Engineer: The target is a type II toxin-antitoxin system HicA family toxin from Enterobacterales.

Target sequence: MKRQHKKTLEAIYRRPVTGTLEWRDFKALMIALGADVDDSAEGSRVAFTLQGQVRVYHRPHPETTMDKGAVNSTRVWLDSMGIKP

Starting minibinder: DPDGVTLRLPPAAARRFFRRLERRVERTLGGDRPLRELLAAVDAALADPLAADFARIRRLFREIRAQLDPELERILDHLFALYVYVKLERRRRQ

Computed backbone of the complex, before any changes:
């Protein structure tokens, strides 16, 4: 796993929940973890499929960082699949 | 999005998920024509992934404009997850 992806995964697990996680870094991490990415819809919806689960996100706009709620729910989701730093 | 939508595979779960969503739409949003058409298109796609009309489904998502209605946005998130599931299922069968 590349150093940047490890940093991104660590950031998802930080306490308190980070408000500075970049969407592009999160998306790159998901691809590195083997997720299928579907960003074909016009608008904000992006889906990731990982370990037989499809999860829908809204890409931030005009912001570039994920909201804290999405970061926290991502941590819970990755943890449920055994994906930890 | 703290309410994030997760759809677990396998196929039986996808159809149960859709039926719950369909009942929810019927109770809350009623006869919104573009939403009813999207539901029908996704239902057909679940029943026959190899014949799914993804272009029509994408058009219907585009035509349904969110008006800052959280309930509609959540319904569309669920339908988007099902649309992605069908795409992956079609790929797997080919």
């Amino acid at each position: 796993m590349k150093r940047q992806h490890k940093k991104t995964l660590e950031a998802i697990y930080r306490r308190p929940v980070t408000g500075t996680l970049e969407w592009r870094d999160f998306k790159a991490l998901m691809i590195a973890l083997g997720a299928d990415v579907d960003d074909s819809a016009e608008g904000s919806r992006v889906a990731f499929t990982l370990q037989g689960q499809v999860r829908v996100y809204h890409r931030p706009h005009p912001e570039t960082t994920m909201d804290k709620g999405a970061v926290n729910s991502t941590r819970v989701w990755l943890d449920s699949m055994g994906i930890k730093p | 999005d703290p309410d994030g939508v997760t759809l677990r595979l396998p196929p039986a779960a996808a159809r149960r998920f859709f039926r719950r969503l369909e009942r929810r739409v019927e109770r809350t949003l009623g006869g919104d024509r573009p939403l009813r058409e999207l539901l029908a298109a996704v239902d057909a796609a679940l029943a026959d992934p190899l014949a799914a009309d993804f272009a029509r489904i994408r058009r219907l998502f585009r035509e349904i404009r969110a008006q800052l209605d959280p309930e509609l946005e959540r319904i569309l998130d669920h339908l988007f997850a099902l649309y992605v599931y069908v795409k992956l299922e079609r790929r797997r069968r080919q």

Analyst: Every structure and binding outcome here is a computer prediction, not a measurement.

Engineer: What does T28A do in the binder's first helix?

Analyst: Predicted binding is about the same. Neither threonine nor alanine keeps in touch with the target, so the interface appears to have no use for this hydroxyl. The starting design remains the current lead.

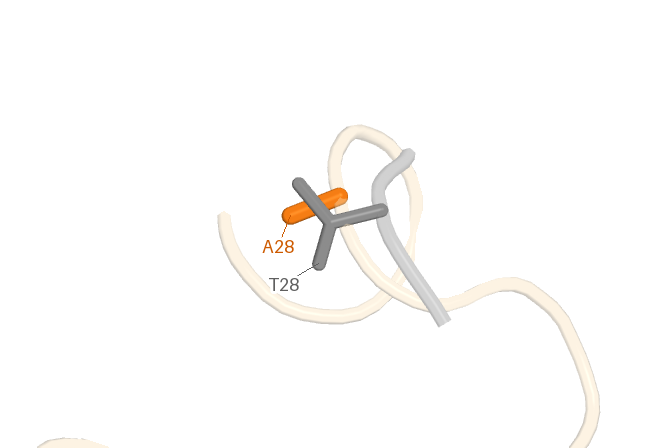
T28A is shown with the old side chain gray and the new one orange; target residues, blue in other close-ups, are too distant to appear. These views use one predicted model apiece and draw its polar contacts as dashes; some don't hold up in repeat predictions, and the text doesn't count them.

Engineer: And T6D, in the first strand?

Analyst: It is a poorer predicted binder. Threonine rests against target Q53 and hydrogen-bonds to target R55, whereas aspartate only grazes the target's G52 and Q53. The backbone pairing shifts too: binder V5 bonds to target V54 instead of V56, displacing binder L7. Aspartate's low preference for strands may be responsible.

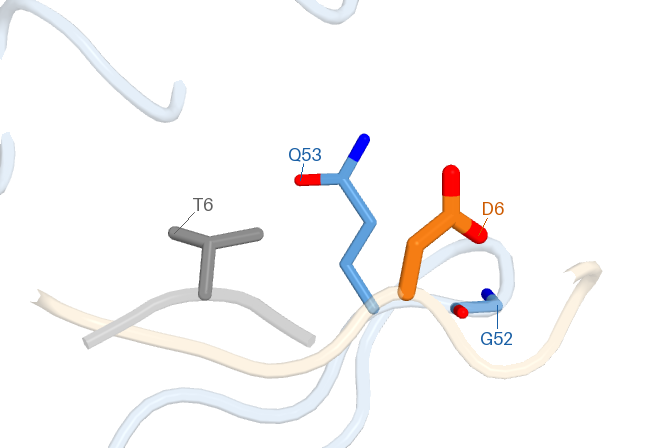
T6D is shown near target G52 and Q53, with the old binder laid onto the new pose.

Engineer: How about L76P, in the fourth helix?

Analyst: That is predicted to impair binding severely. Leucine lies against target R45, but the proline design has no reliable placement on the target. Proline lacks the backbone hydrogen a helix needs, so it probably distorts this one.

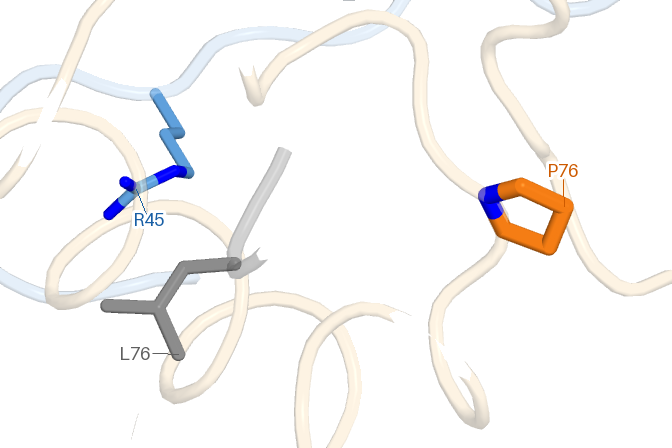
L76P is overlaid on the earlier design's pose beside target R45.

Engineer: What about Y83H, further along that helix?

Analyst: It scores below the current lead. Tyrosine hydrogen-bonds to S40 in a target loop, while histidine makes no lasting contact. The shorter side chain probably cannot bridge the gap.

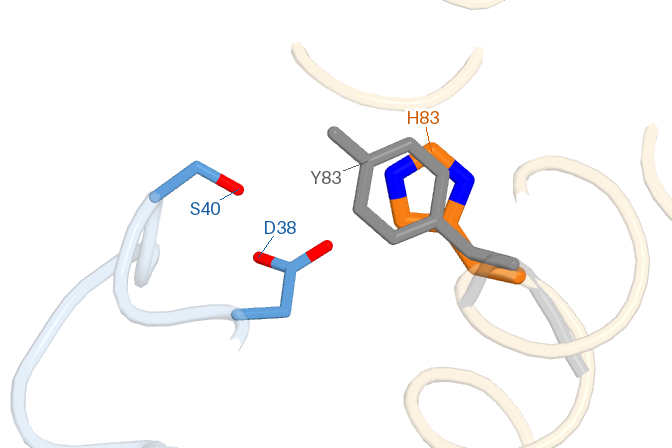
Y83H appears with target D38 and S40.

Engineer: What happens with A81F, in the same helix?

Analyst: The design is predicted to bind much more weakly. Alanine just brushes target V54 and V56. Phenylalanine presses against that V54, but binder V5 and L7 lose their backbone bonds to the target strand, and binder R8 leaves target Q53. The bulky ring seems to wedge the paired strands apart.

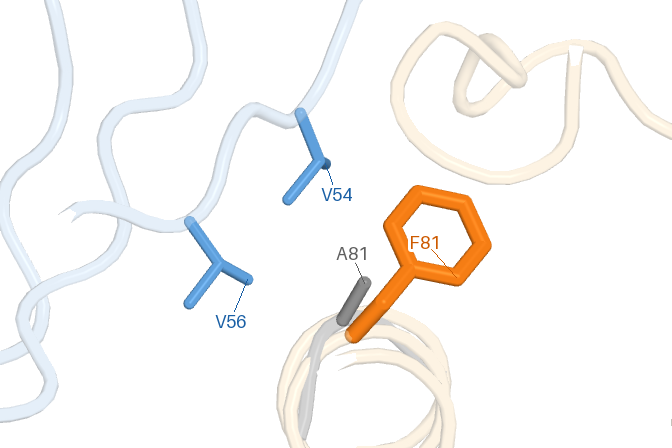
A81F is drawn beside target V54 and V56.

Engineer: And R62E/Y83H, spanning the third and fourth helices?

Analyst: It scores far below the current lead. Binder position 62 loses its contact with target E42, and histidine again misses target S40. Y83H alone costs less, suggesting that R62E adds harm, plausibly by bringing a negative charge toward the target's glutamate.

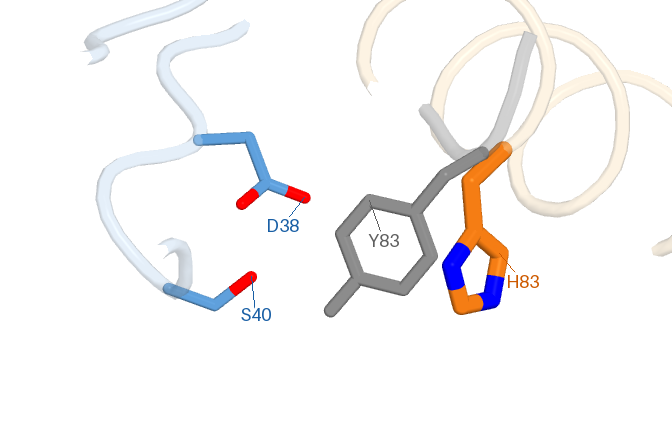
The Y83H swap of this pair is shown with target D38 and S40.

Engineer: How does Y83E fare?

Analyst: It is a much poorer predicted binder. The hydrogen bond to target S40 disappears, and binder R62 comes away from target E42. Glutamate may fare worse than histidine because it gives up the ring and also puts an acid near target D38.

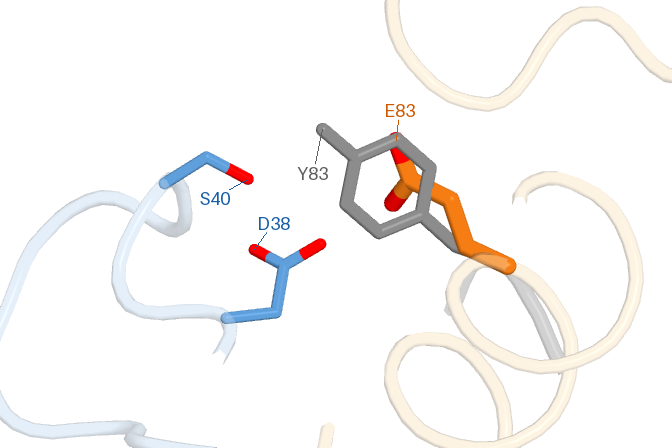
Y83E appears alongside target D38 and S40.

Engineer: What about L7F/D77T, in the first strand and fourth helix?

Analyst: The pair is predicted to diminish binding sharply. Binder position 7 keeps its backbone bond to target V54. At 77, threonine still touches target V56 but loses aspartate's salt bridge to target R45 and hydrogen bond to target H58. The missing charge is a likely cause, though neither swap is tested alone.

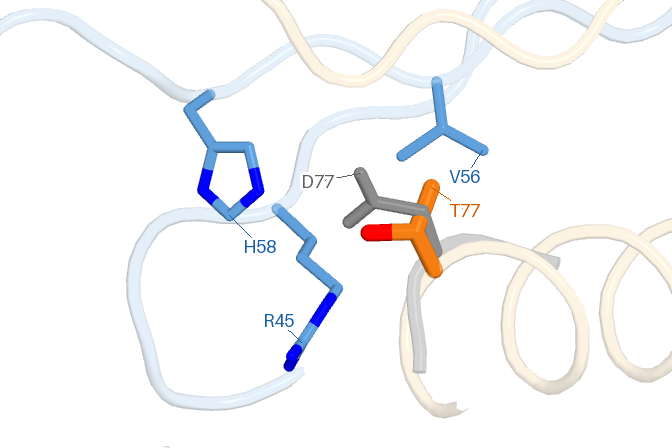
D77T is shown with target R45, V56 and H58.

Engineer: And P2R/E73N, in the opening loop and fourth helix?

Analyst: It scores about level with the current lead, which stays. Binder position 2 has no persistent partner either way. Asparagine at 73 replaces glutamate's salt bridge and backbone hydrogen bond to target R45 with a single hydrogen-bonding contact, and binder L9 leaves target G52. The contacts don't explain why these losses are tolerated.

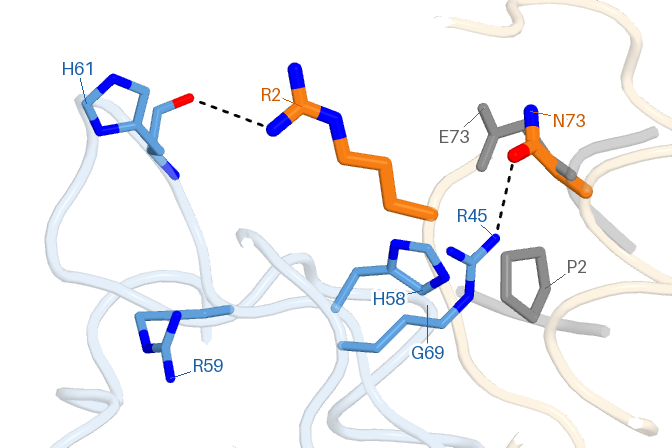
E73N and P2R are drawn with target R45, H58, R59, H61 and G69.

Engineer: How about L7H/F80R, in the first strand and fourth helix?

Analyst: That design is predicted to bind far more weakly. In the current lead, binder L7 pairs with the backbone of target V54, and binder F80 nestles among target A41, R45, A47 and V56. With both swaps, no dependable bound structure emerges. Arginine probably suits that largely nonpolar patch badly, especially beside the target's own arginine, but the histidine may share the blame.

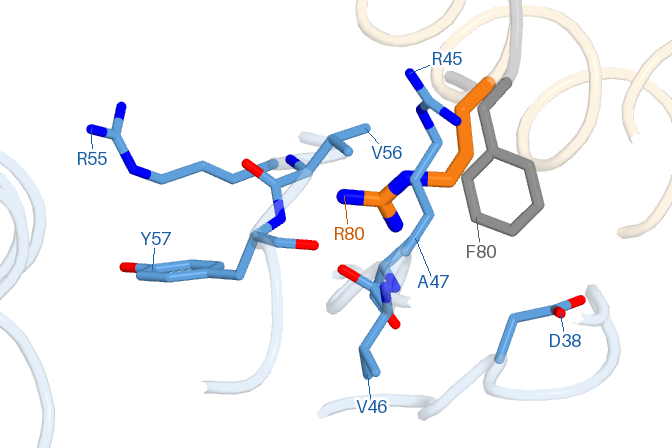
F80R is overlaid on the earlier design's pose among target D38, R45, V46, A47, R55, V56 and Y57.

Engineer: What does L29A/E73D do?

Analyst: It is predicted to improve binding and becomes the current lead. Binder position 29 lies in a loop and engages the target in neither form. Aspartate at 73 keeps both the salt bridge and the backbone hydrogen bond with target R45. A shorter acid may hold that arginine with less flexibility to lose, but the credit could belong to either swap.

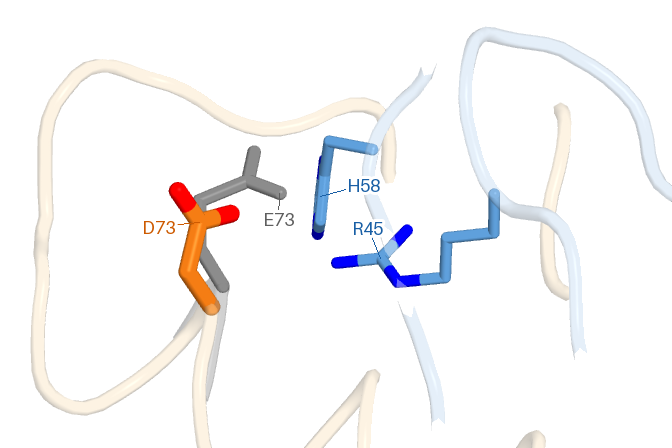
E73D appears beside target R45 and H58.

Engineer: On that background, what about D77E?

Analyst: It scores below the current lead. Glutamate still touches target V56 and hydrogen-bonds to target H58, but aspartate's salt bridge to target R45 is gone. Binder D73 also loses its backbone hydrogen bond to that arginine and picks up a hydrogen bond to target H58. The charge is the same, so the extra length probably fits this spot less well.

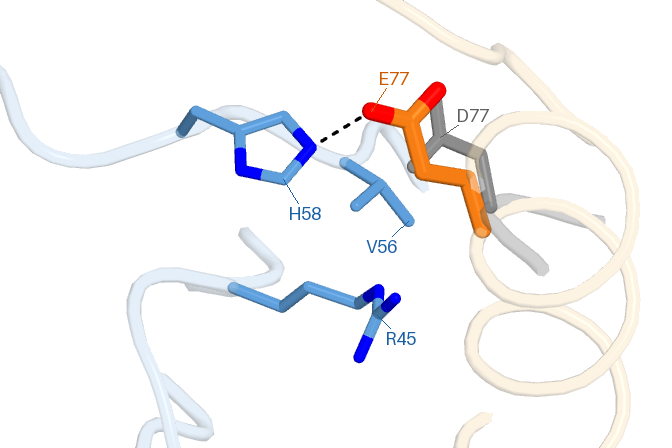
D77E is drawn with target R45, V56 and H58.

Engineer: And R62K, in the third helix?

Analyst: Predicted binding is essentially unchanged, and the current lead stays. Arginine lies against target E42 and, on this background, forms a salt bridge with it, while lysine only skims target A41. That bridge therefore seems dispensable, at least while the position remains positive.

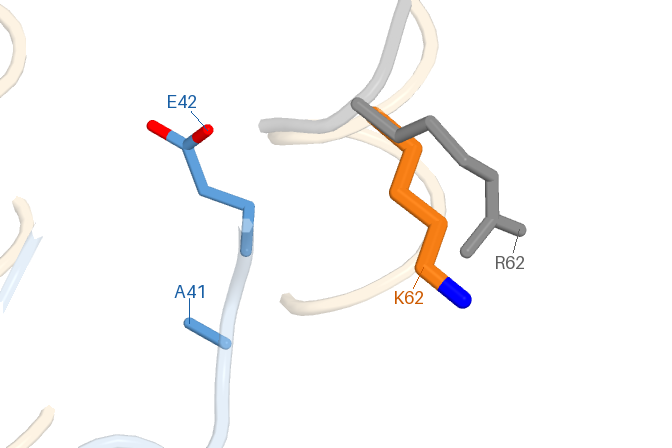
R62K is shown near target A41 and E42.

Engineer: What comes of L7H/F80I?

Analyst: The pair is predicted to impair binding. Isoleucine keeps phenylalanine's contacts with target A41, R45 and V56 but no longer reaches V46 or A47. Histidine at 7 settles against target T49 and G52, and its backbone bond moves from target V54 to G52. Binder V5, T6 and L9 all lose hydrogen bonds, and a new salt bridge from binder R65 to target E42 apparently does not compensate. Either the less filled patch or the shifted strand could account for the drop.

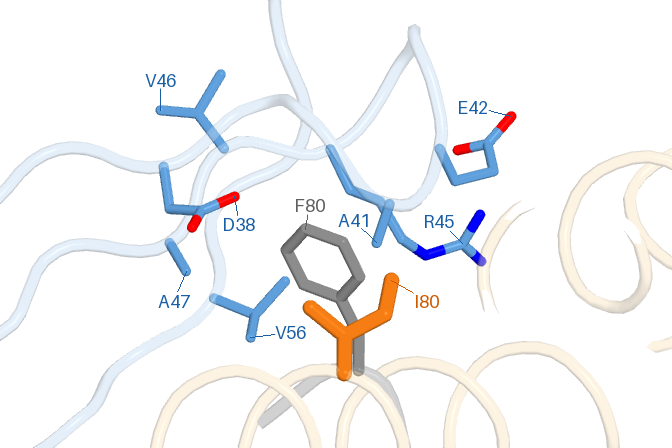
F80I appears among target D38, A41, E42, R45, V46, A47 and V56.

Engineer: How does R58F, in the third helix, fare?

Analyst: It is a poorer predicted binder. Arginine only grazes target S40, whereas phenylalanine leans on target E42. Meanwhile binder K87 loses a hydrogen bond to target S40, and binder L9 its backbone bond to target G52. Removing a positive charge near this acidic stretch of the target may cost more than the ring's contact returns.

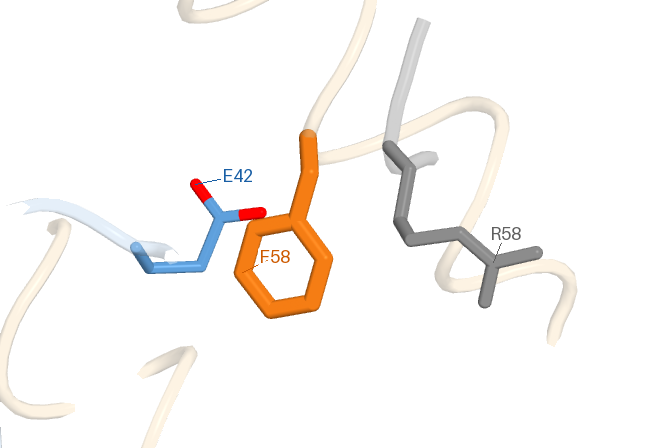
R58F is shown beside target E42, with the old binder laid onto the new pose.

Engineer: What about L76Q, back in the fourth helix?

Analyst: It scores far below the current lead. Like leucine, glutamine lies against target R45, and it even adds a hydrogen bond there. Elsewhere, though, binder T6 leaves target Q53, binder R62 no longer rests on target E42, and binder L9 loses its backbone bond to target G52. A nonpolar side chain here probably helps seat the helix in a way the extra hydrogen bond cannot replace.

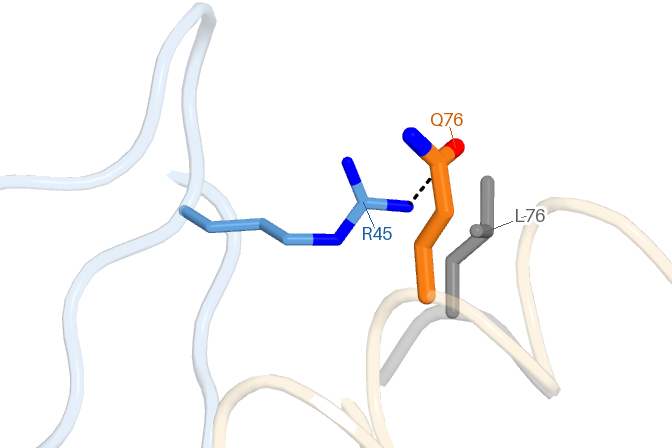
L76Q is drawn next to target R45.

Engineer: And L68R, in the loop before that helix?

Analyst: This swap is predicted to boost binding, and it joins L29A/E73D in the current lead. Neither leucine nor arginine has a lasting partner on the target, so the contacts don't explain the gain. One possibility is that a charged residue suits the loop better than a greasy one.

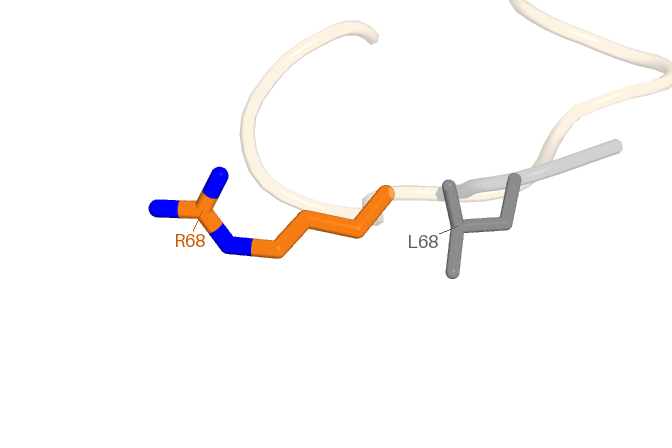
L68R is shown with the old binder laid onto the new pose and no target residue near enough to draw.

Engineer: What does P10G do, in the loop after the first strand?

Analyst: The design is predicted to bind more tightly and takes over as the current lead. Position 10 makes no persistent contact with the target before or after. Glycine's flexible backbone might let the neighboring strand settle more easily than proline allows, but the contacts offer no direct evidence.

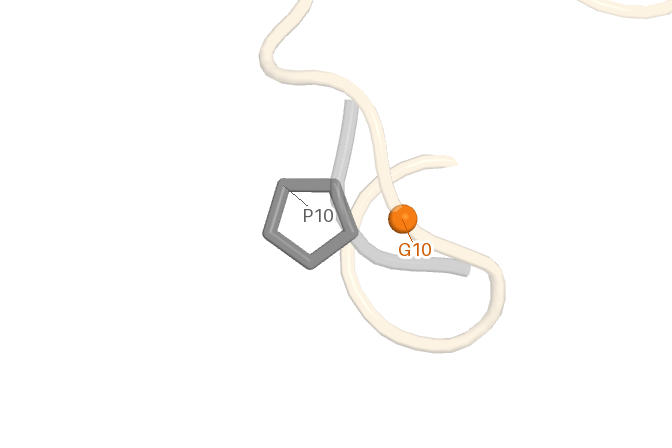
P10G appears with no target residue within drawing distance.

Engineer: How about D77E/A81L, both in the fourth helix?

Analyst: Together they are predicted to diminish binding greatly. Glutamate keeps aspartate's links to target R45, V56 and H58, this time including the salt bridge. Leucine presses on target V54, R55 and V56, where alanine only brushes the two valines. Yet binder V5 loses its backbone bond to target V56, binder R8 leaves target Q53, and binder L76 leaves target R45. This resembles A81F and suggests crowding, though D77E is also unfavorable alone, so both swaps may contribute.

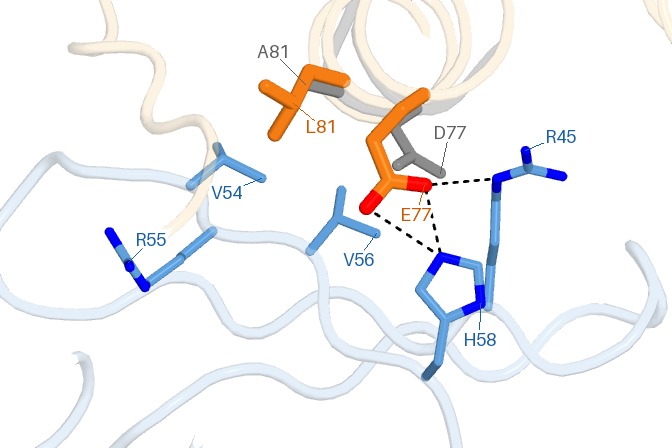
D77E and A81L are drawn with target R45, V54, R55, V56 and H58.

Engineer: Which design comes out best overall?

Analyst: The one carrying P10G/L29A/L68R/E73D. It is a far better predicted binder than the start, and its interface is modelled with confidence.

Its sequence: DPDGVTLRLGPAAARRFFRRLERRVERTAGGDRPLRELLAAVDAALADPLAADFARIRRLFREIRAQRDPELDRILDHLFALYVYVKLERRRRQ

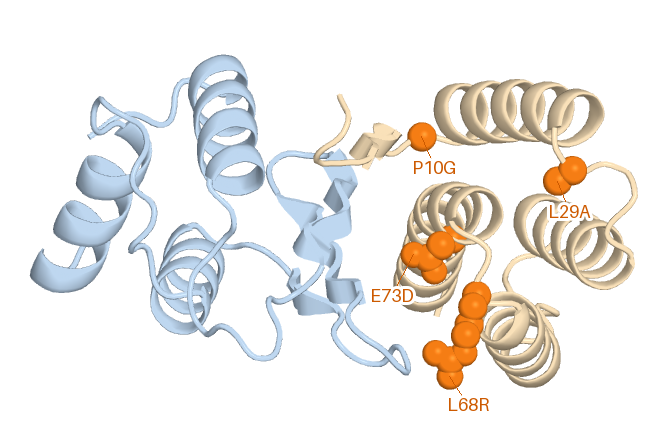
The whole final complex is shown with the target pale blue, the binder pale orange and the side chains that differ from the start as orange spheres.

Engineer: So what does this target want from a binder?

Analyst: The predictions favor a strand and a helix working together. Binder V5, L7 and L9 pair backbone to backbone with target V56, V54 and G52, and a strand-friendly threonine at 6 reaches target Q53 and R55. In the fourth helix, they favor phenylalanine at 80 on the largely nonpolar patch, leucine at 76 against target R45, and aspartate at 77 linking target R45 and H58. Aspartate at 73 also holds that arginine, though this position seems more tolerant. Further along, binder V84 and L88 add packing, while binder K87 and R91 meet target D38 and D36, although no swap tests those four.

Position 81 does best small. Tyrosine is preferred to histidine or glutamate at 83, even though its bond to target S40 is not among the final design's contacts. The predictions argue against proline or glutamine at 76, aspartate at 6, a longer acid at 77, and giving up the positive charges at 58 and probably 62, near target E42. With that core intact, they favor glycine at 10 and arginine at 68, in binder loops that make no lasting contact with the target at those positions.